Side-chain choices in a minibinder against a Pedobacter response regulator

The target is a response regulator from Pedobacter, possibly a single domain of it: MDLHLENMHQVILIDDDPTHHYLAEALIKHHKVLEDYRSYIDPKAALIDLVDAYYTTGQLPDIILLDLNMPGVSGWEFLEMFENLRALINKDIKVFIVTSSIDPNDKAKSQFYSAVKGFYSKPLSSEILKAVASSSSEK

The starting binder is an 88-residue miniprotein: GPKTIKELTAELKQAKADFPKNIKDEIASFKALIKKLNAELANGDITKKQHKRKVDRAKARHGLYLFEIKSEFKSLSQSLRAQIKALQ

The two are predicted to dock like this:
């Protein structure tokens, strides 16, 4: 068995706030369960990289941590595009929303996206990462 | 500093001018890529299987680029109109 396959938990973070990226990197290093981590300030770049990876390397993330409130292409617009892409790539990539939104309609709206497996308030924490890891182990 | 109605209106005018140009440029880029891939197949530079994979990738990327152009224009236009209305 290839040890890289057993230890590869590929996570991407999509959030326009660089401070949240620094926090996420520190937390992910601390947990040691997420060895391959990539971050995007720009959700458009994340979508393009998913397409490229699918048609070239086949190396796709297992987990997307997604903020909703981003300028330009919002987290909602990302989800809309991702649902279409997910049908193409046919991999169970799980999305976990991590956002500063307190609007209860946002949590309800997120449930219409089948890839969304959790909804958490910022800031990212060890408890959120543990919850994400537990949910990602299902199915 | 805070933007004036005149500055916001100029930005909205610029966004409206840029949108069809950005769409046109993306379509031209996509068509050029398809033409190149077809030539590579005809020249024997790539196999039929490779050509299909590259064309499918190009189509998927093209769809994402068009969506991005449309979403950014919609978001920017809505934001600028709201800001102008708030200052009136």
């Amino acid at each position: 068995m290839d040890l890289h396959l057993e230890n590869m938990h590929q996570v991407i973070l999509i959030d326009d706030d660089p401070t949240h990226h620094y926090l996420a990197e520190a937390l992910i290093k601390h947990h040691k369960v997420l060895e391959d981590y990539r971050s995007y300030i720009d959700p458009k770049a994340a979508l393009i990289d998913l397409v490229d990876a699918y048609y070239t390397t086949g190396q796709l993330p297992d987990i997307i941590l997604l903020d909703l409130n981003m300028p330009g292409v919002s987290g909602w617009e990302f989800l809309e595009m991702f649902e279409n892409l997910r049908a193409l790539i046919n991999k169970d990539i799980k999305v976990f929303i991590v956002t500063s939104s307190i609007d209860p309609n946002d949590k309800a709206k997120s449930q219409f996206y089948s890839a969304v497996k959790g909804f958490y308030s910022k800031p990212l924490s060890s408890e959120i990462l543990k919850a994400v890891a537990s949910s990602s182990s299902e199915k | 500093g805070p933007k004036t109605i005149k500055e916001l209106t100029a930005e909205l005018k610029q966004a409206k001018a840029d949108f069809p140009k950005n769409i046109k440029d993306e379509i031209a880029s996509f068509k050029a890529l398809i033409k190149k891939l077809n030539a590579e197949l005809a020249n024997g530079d790539i196999t039929k299987k490779q050509h299909k994979r590259k064309v499918d990738r190009a189509k998927a990327r093209h769809g994402l680029y068009l969506f991005e152009i449309k979403s950014e224009f919609k978001s920017l236009s809505q934001s600028l109109r709201a800001q102008i209305k708030a200052l009136q």

The binder's second helix lies across a mostly helical site. There the target's L47, I48, V51 and M81 form a hydrophobic patch, with D52 and Y55 toward one end and K44, E77 and E80 toward the other. All structures and outcomes here come from prediction, and none is measured. Each round modifies the incumbent, the best design so far, and is compared with it.

Round 1 makes R57K, replacing an arginine that forms a salt bridge with target D52 and rests on Y55. Predicted affinity falls, and the variant cannot be placed reliably. Lysine keeps the charge, so arginine's reach or hydrogen-bonding geometry may be what matters.

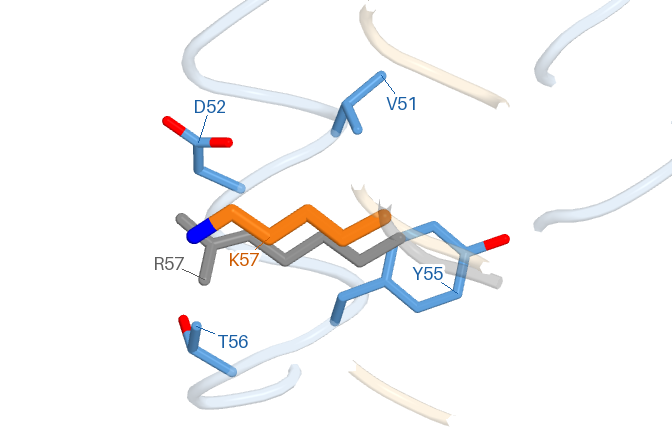
R57K near target D52 and Y55, with the old side chain gray, the new one orange and target residues blue. In every panel, a dashed line is a polar contact in that particular model; the discussion ignores those that don't recur across predictions.

Round 2 tries D56W, where the aspartate lies against target Y55. The substitution is computed to be strongly unfavorable. No dependable binding mode emerges, perhaps because the large indole lacks room.

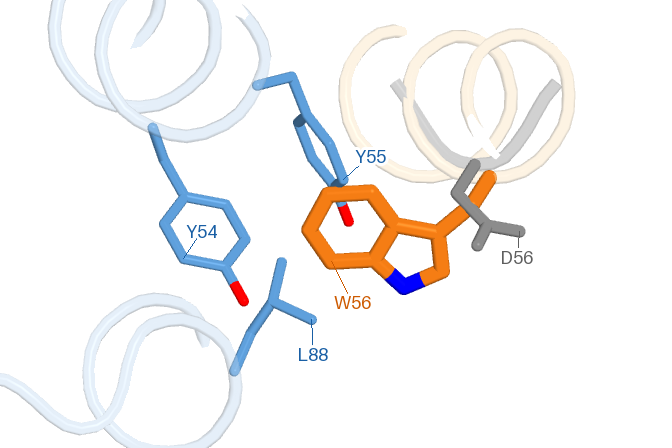
D56W laid onto the earlier pose, near target Y54, Y55 and L88.

In round 3, Y65E replaces a tyrosine touching target I48. The modelled interface deteriorates and the binder's position becomes uncertain. A carboxylate is presumably a poor cover for isoleucine.

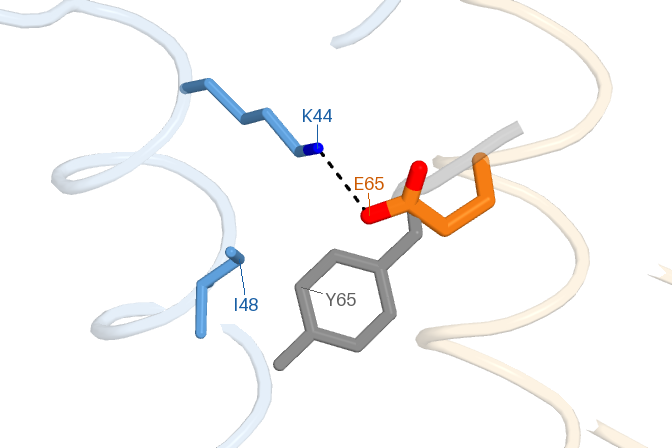
Y65E beside target K44 and I48.

Round 4 combines R61A/L64F. The arginine touches target I48 and pairs with D52, while the leucine sits among L47, I48, V51 and M81. The variant is expected to be a much weaker binder, with no trustworthy placement. A lost salt bridge, a crowded patch or both could be responsible.

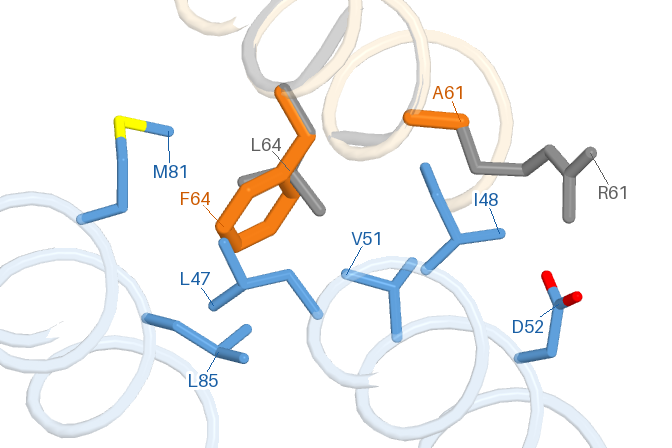
R61A/L64F laid onto the earlier pose, near target I48, V51, D52 and M81.

Round 5 introduces E68F/S71Y. The glutamate contacts target K44, and the serine only grazes G72, V73 and E77. Predicted affinity rises sharply, and this variant becomes the incumbent. F68 reaches target L47 and I48 as well as K44, while Y71 covers G72, V73 and E77 and hydrogen-bonds to E77. Binder R53 gives up a hydrogen bond to the backbone of target Y55. The rings probably bury more surface, though their separate shares are unknown.

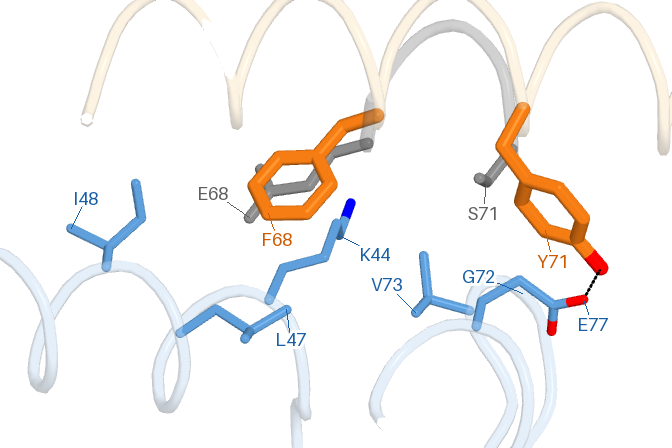
E68F/S71Y with target K44, L47, I48, G72, V73 and E77.

Round 6 makes F68H, changing the ring that lies on target K44, L47 and I48. This is predicted to be deleterious. Histidine keeps K44 and hydrogen-bonds to target E77 but leaves L47 and I48, and binder R57 loses its salt bridge. The new polar contact apparently cannot replace hydrophobic burial.

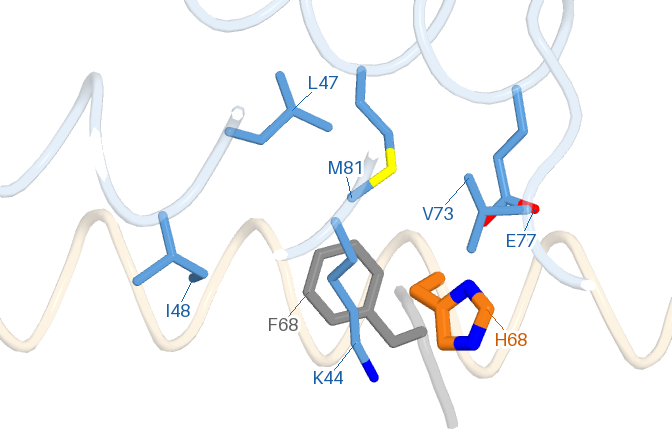
F68H among target K44, L47, I48 and E77.

Round 7 pairs R61Y/Y71V. The arginine bridges to target D52, and the tyrosine contacts G72, V73 and E77. The pair is computed to be unfavorable. Y61 touches target V51 and trades the salt bridge for a hydrogen bond to D52, while V71 loses G72 and the hydrogen bond to E77. Either change might explain the decline.

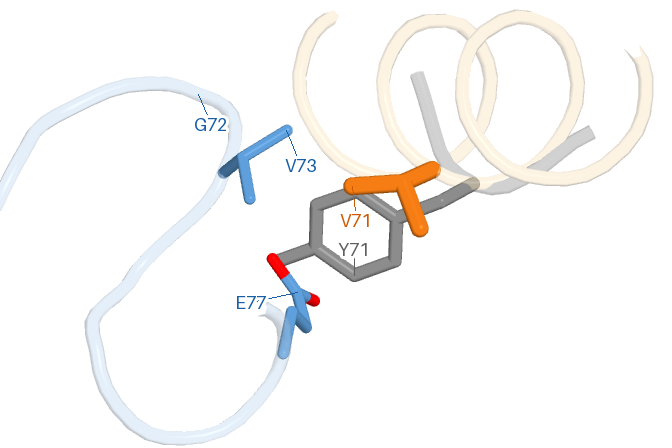
Y71V near target G72, V73 and E77.

In round 8, F68L puts an aliphatic side chain where the ring meets target K44, L47 and I48. The modelled interface deteriorates badly. Leucine retains only K44, and binder A60 and L64 slip off target V51. Hydrophobicity alone seems insufficient without phenylalanine's size and shape.

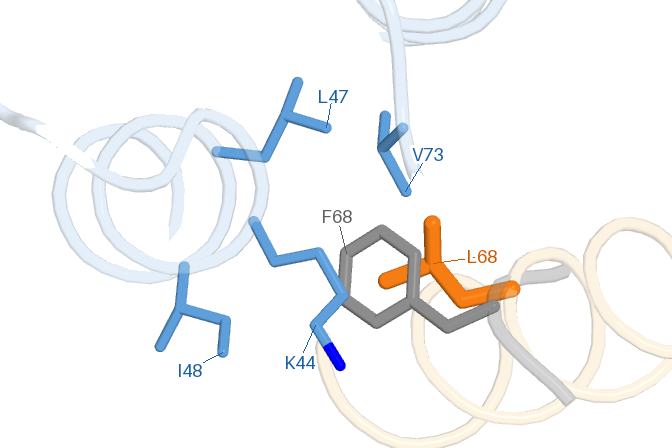
F68L near target K44, L47 and I48.

Round 9 tests K21R on the binder's first helix, where the lysine has no lasting target contact. It is predicted to be neutral and is not kept. Arginine likewise stays clear of the target.

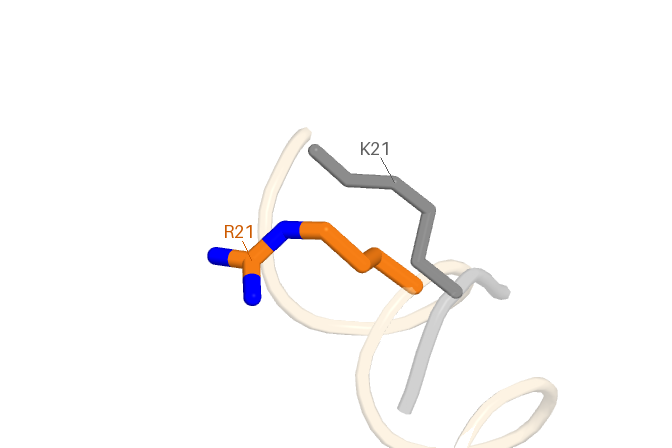
K21R, with no target residue near enough to draw.

Round 10 makes R57Q/K74M. The arginine engages target D52 and Y55, and the lysine has no stable partner on the target. Predicted affinity holds about level, so the incumbent stays. Q57 hydrogen-bonds to D52 and keeps Y55, while M74 remains out of contact. With round 1, this suggests that a well-placed hydrogen bond matters more here than charge, although the second substitution limits the inference.

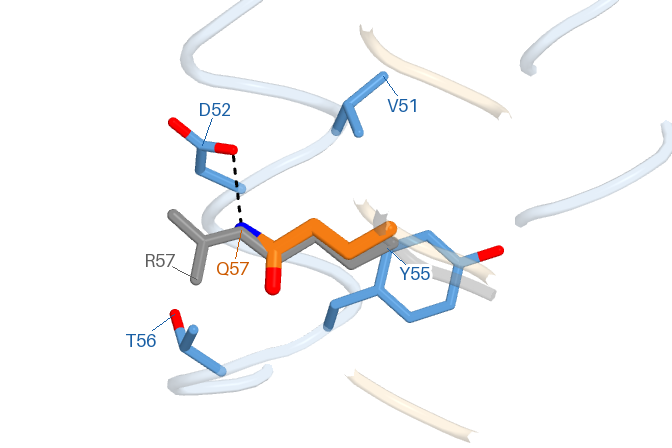
R57Q near target D52 and Y55.

Round 11 brings R57M/F67Y, replacing the same arginine and a phenylalanine that touches target E77 and M81. A much weaker binder is expected. M57 rests on target D52 and Y55 with no polar bond, and Y67 keeps only M81. Either loss may contribute, and new hydrogen bonds from binder R53 to the target backbone do not compensate.

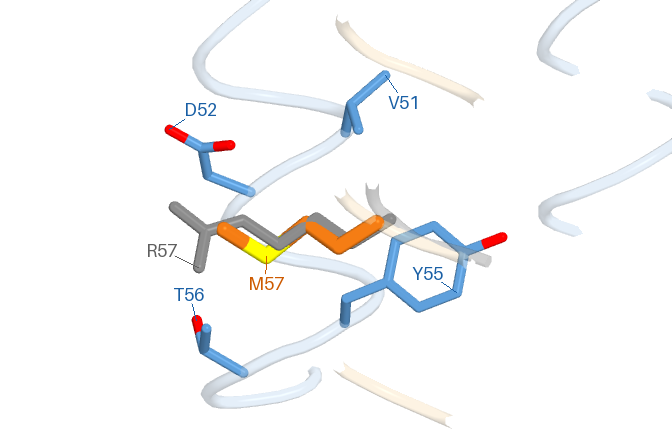
R57M near target D52 and Y55.

Round 12 tries F68D at the ring covering target K44, L47 and I48. Predicted affinity falls steeply. Aspartate gains a salt bridge with K44 but abandons both hydrophobic residues, and it and binder E72 now lie near the like-charged target E77. Lost burial and repulsion probably outweigh the ion pair.

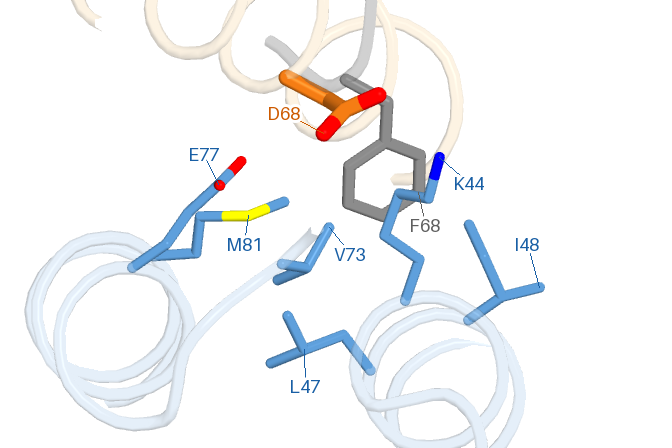
D68 from F68D, among target K44, L47, I48 and E77.

Round 13 combines D56M/L64Y, where the aspartate touches target Y55 and the leucine contacts L47, I48, V51 and M81. The combination is predicted to be deleterious. M56 keeps Y55. Y64 touches V51 and M81 and hydrogen-bonds to the M81 backbone, but loses L47 and I48. A poorly fitting ring is plausible, though methionine's effect cannot be separated.

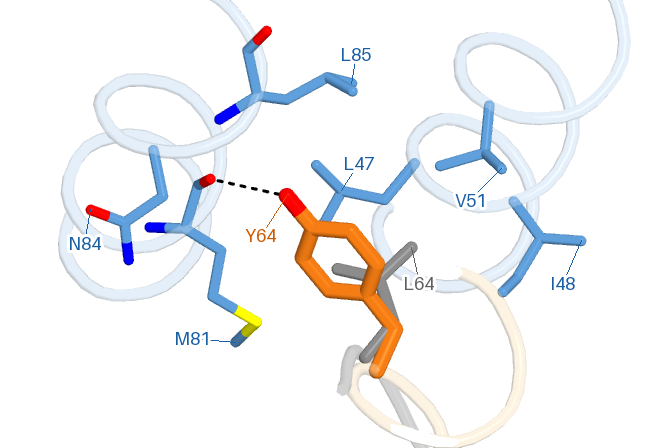
L64Y near target L47, I48, V51 and M81.

Round 14 makes F67N, replacing the phenylalanine against target E77 and M81. The modelled interface improves, and this variant is the new incumbent. Asparagine touches only M81, but binder F68 and Y71 now reach M81 too, and binder E72 meets target G72. Y71 loses target V73 and its hydrogen bond to E77. The smaller side chain may let its neighbors settle onto the methionine.

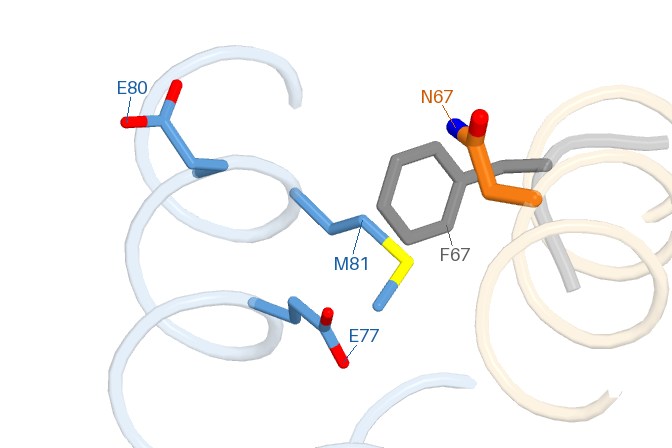
F67N near target E77, E80 and M81.

In round 15, L64F is tried alone, at a leucine now touching target L47, I48 and M81. It is computed to be highly unfavorable, and the complex cannot be modelled with confidence. The ring is probably too bulky, which could also account for round 4.

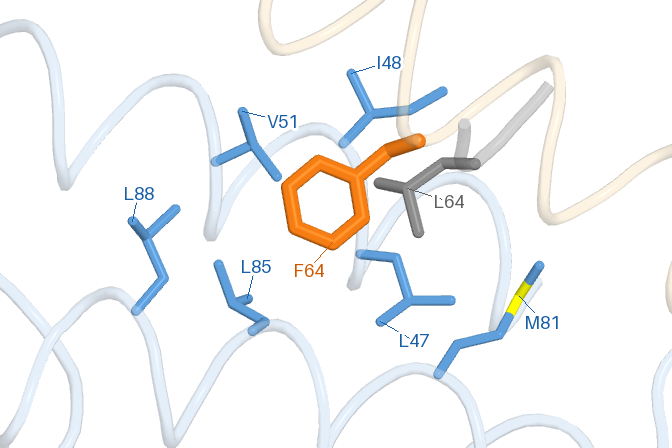
L64F near target L47, I48, V51 and M81.

Round 16 makes Q50E, at a glutamine with no persistent target contact. Predicted affinity is essentially unchanged, and the incumbent stands. The glutamate also finds no partner on the target.

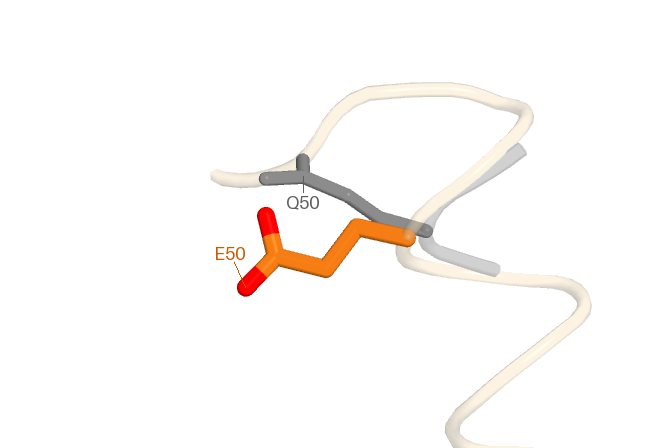
Q50E, with no target residue within drawing range.

Round 17 pairs F68Y/S75T. The phenylalanine contacts target K44, L47, I48 and M81, and the serine touches G72. This variant is expected to be a far weaker binder. Y68 keeps K44 but exchanges the hydrophobic patch for V73, T75 only brushes G72, and binder E72 loses its salt bridge to K44. The patch may not tolerate a hydroxyl, though threonine could share the blame.

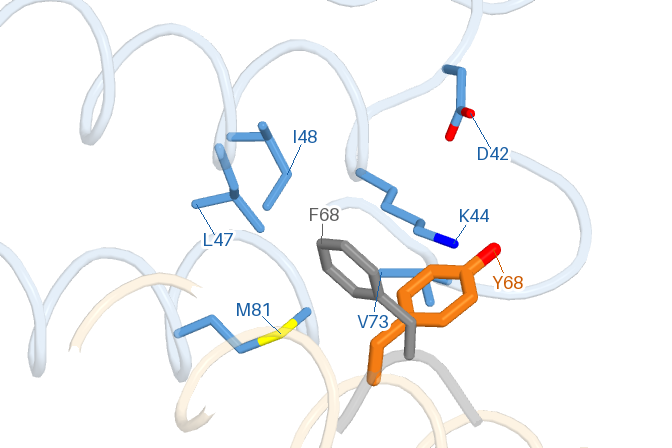
F68Y near target K44, L47, I48 and V73.

Round 18 tests L64D at the leucine lying on target L47, I48 and M81. Predicted affinity falls a long way, and no reliable complex results. Burying a carboxylate among nonpolar side chains is likely to be costly.

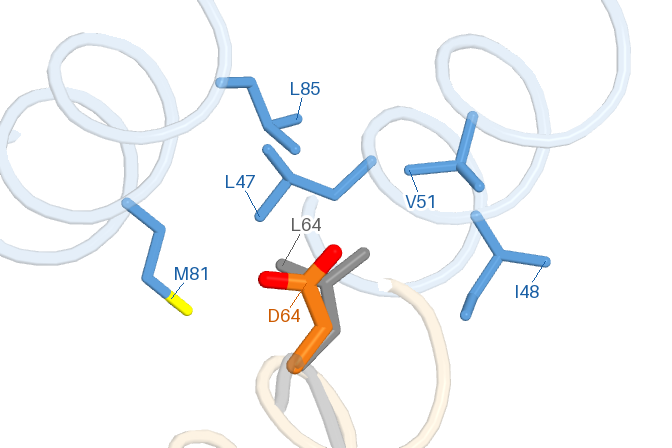
L64D laid onto the earlier pose, near target L47, I48 and M81.

The best design is that of round 14, carrying F67N/E68F/S71Y. Its interface is modelled with confidence, and it is predicted to bind much more strongly than the start.

Its sequence is: GPKTIKELTAELKQAKADFPKNIKDEIASFKALIKKLNAELANGDITKKQHKRKVDRAKARHGLYLNFIKYEFKSLSQSLRAQIKALQ

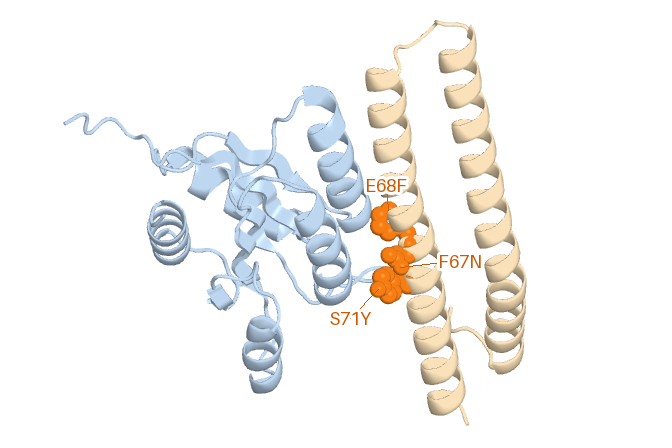
The final complex, with the target pale blue, the binder pale orange and the substituted side chains as orange spheres.

For this target, the predictions favor a hydrophobic center of specific shape: leucine at binder position 64 and phenylalanine at 68, together covering target L47, I48 and M81. They also favor a small polar residue, asparagine, over phenylalanine at 67, and retaining tyrosine at 65 against target I48. Tyrosine at 71 belongs to the best design, though it is never tested alone. Around the center, binder R57 and R61 pair with target D52, and binder E72 with target K44. Glutamine may also serve at 57, while positions 21 and 50 appear tolerant.

The predictions argue against rings or a carboxylate at 64, smaller or more polar residues at 68, tryptophan at 56, lysine at 57 and glutamate at 65. Above all, they disfavor giving up coverage of the hydrophobic patch for an extra hydrogen bond or salt bridge.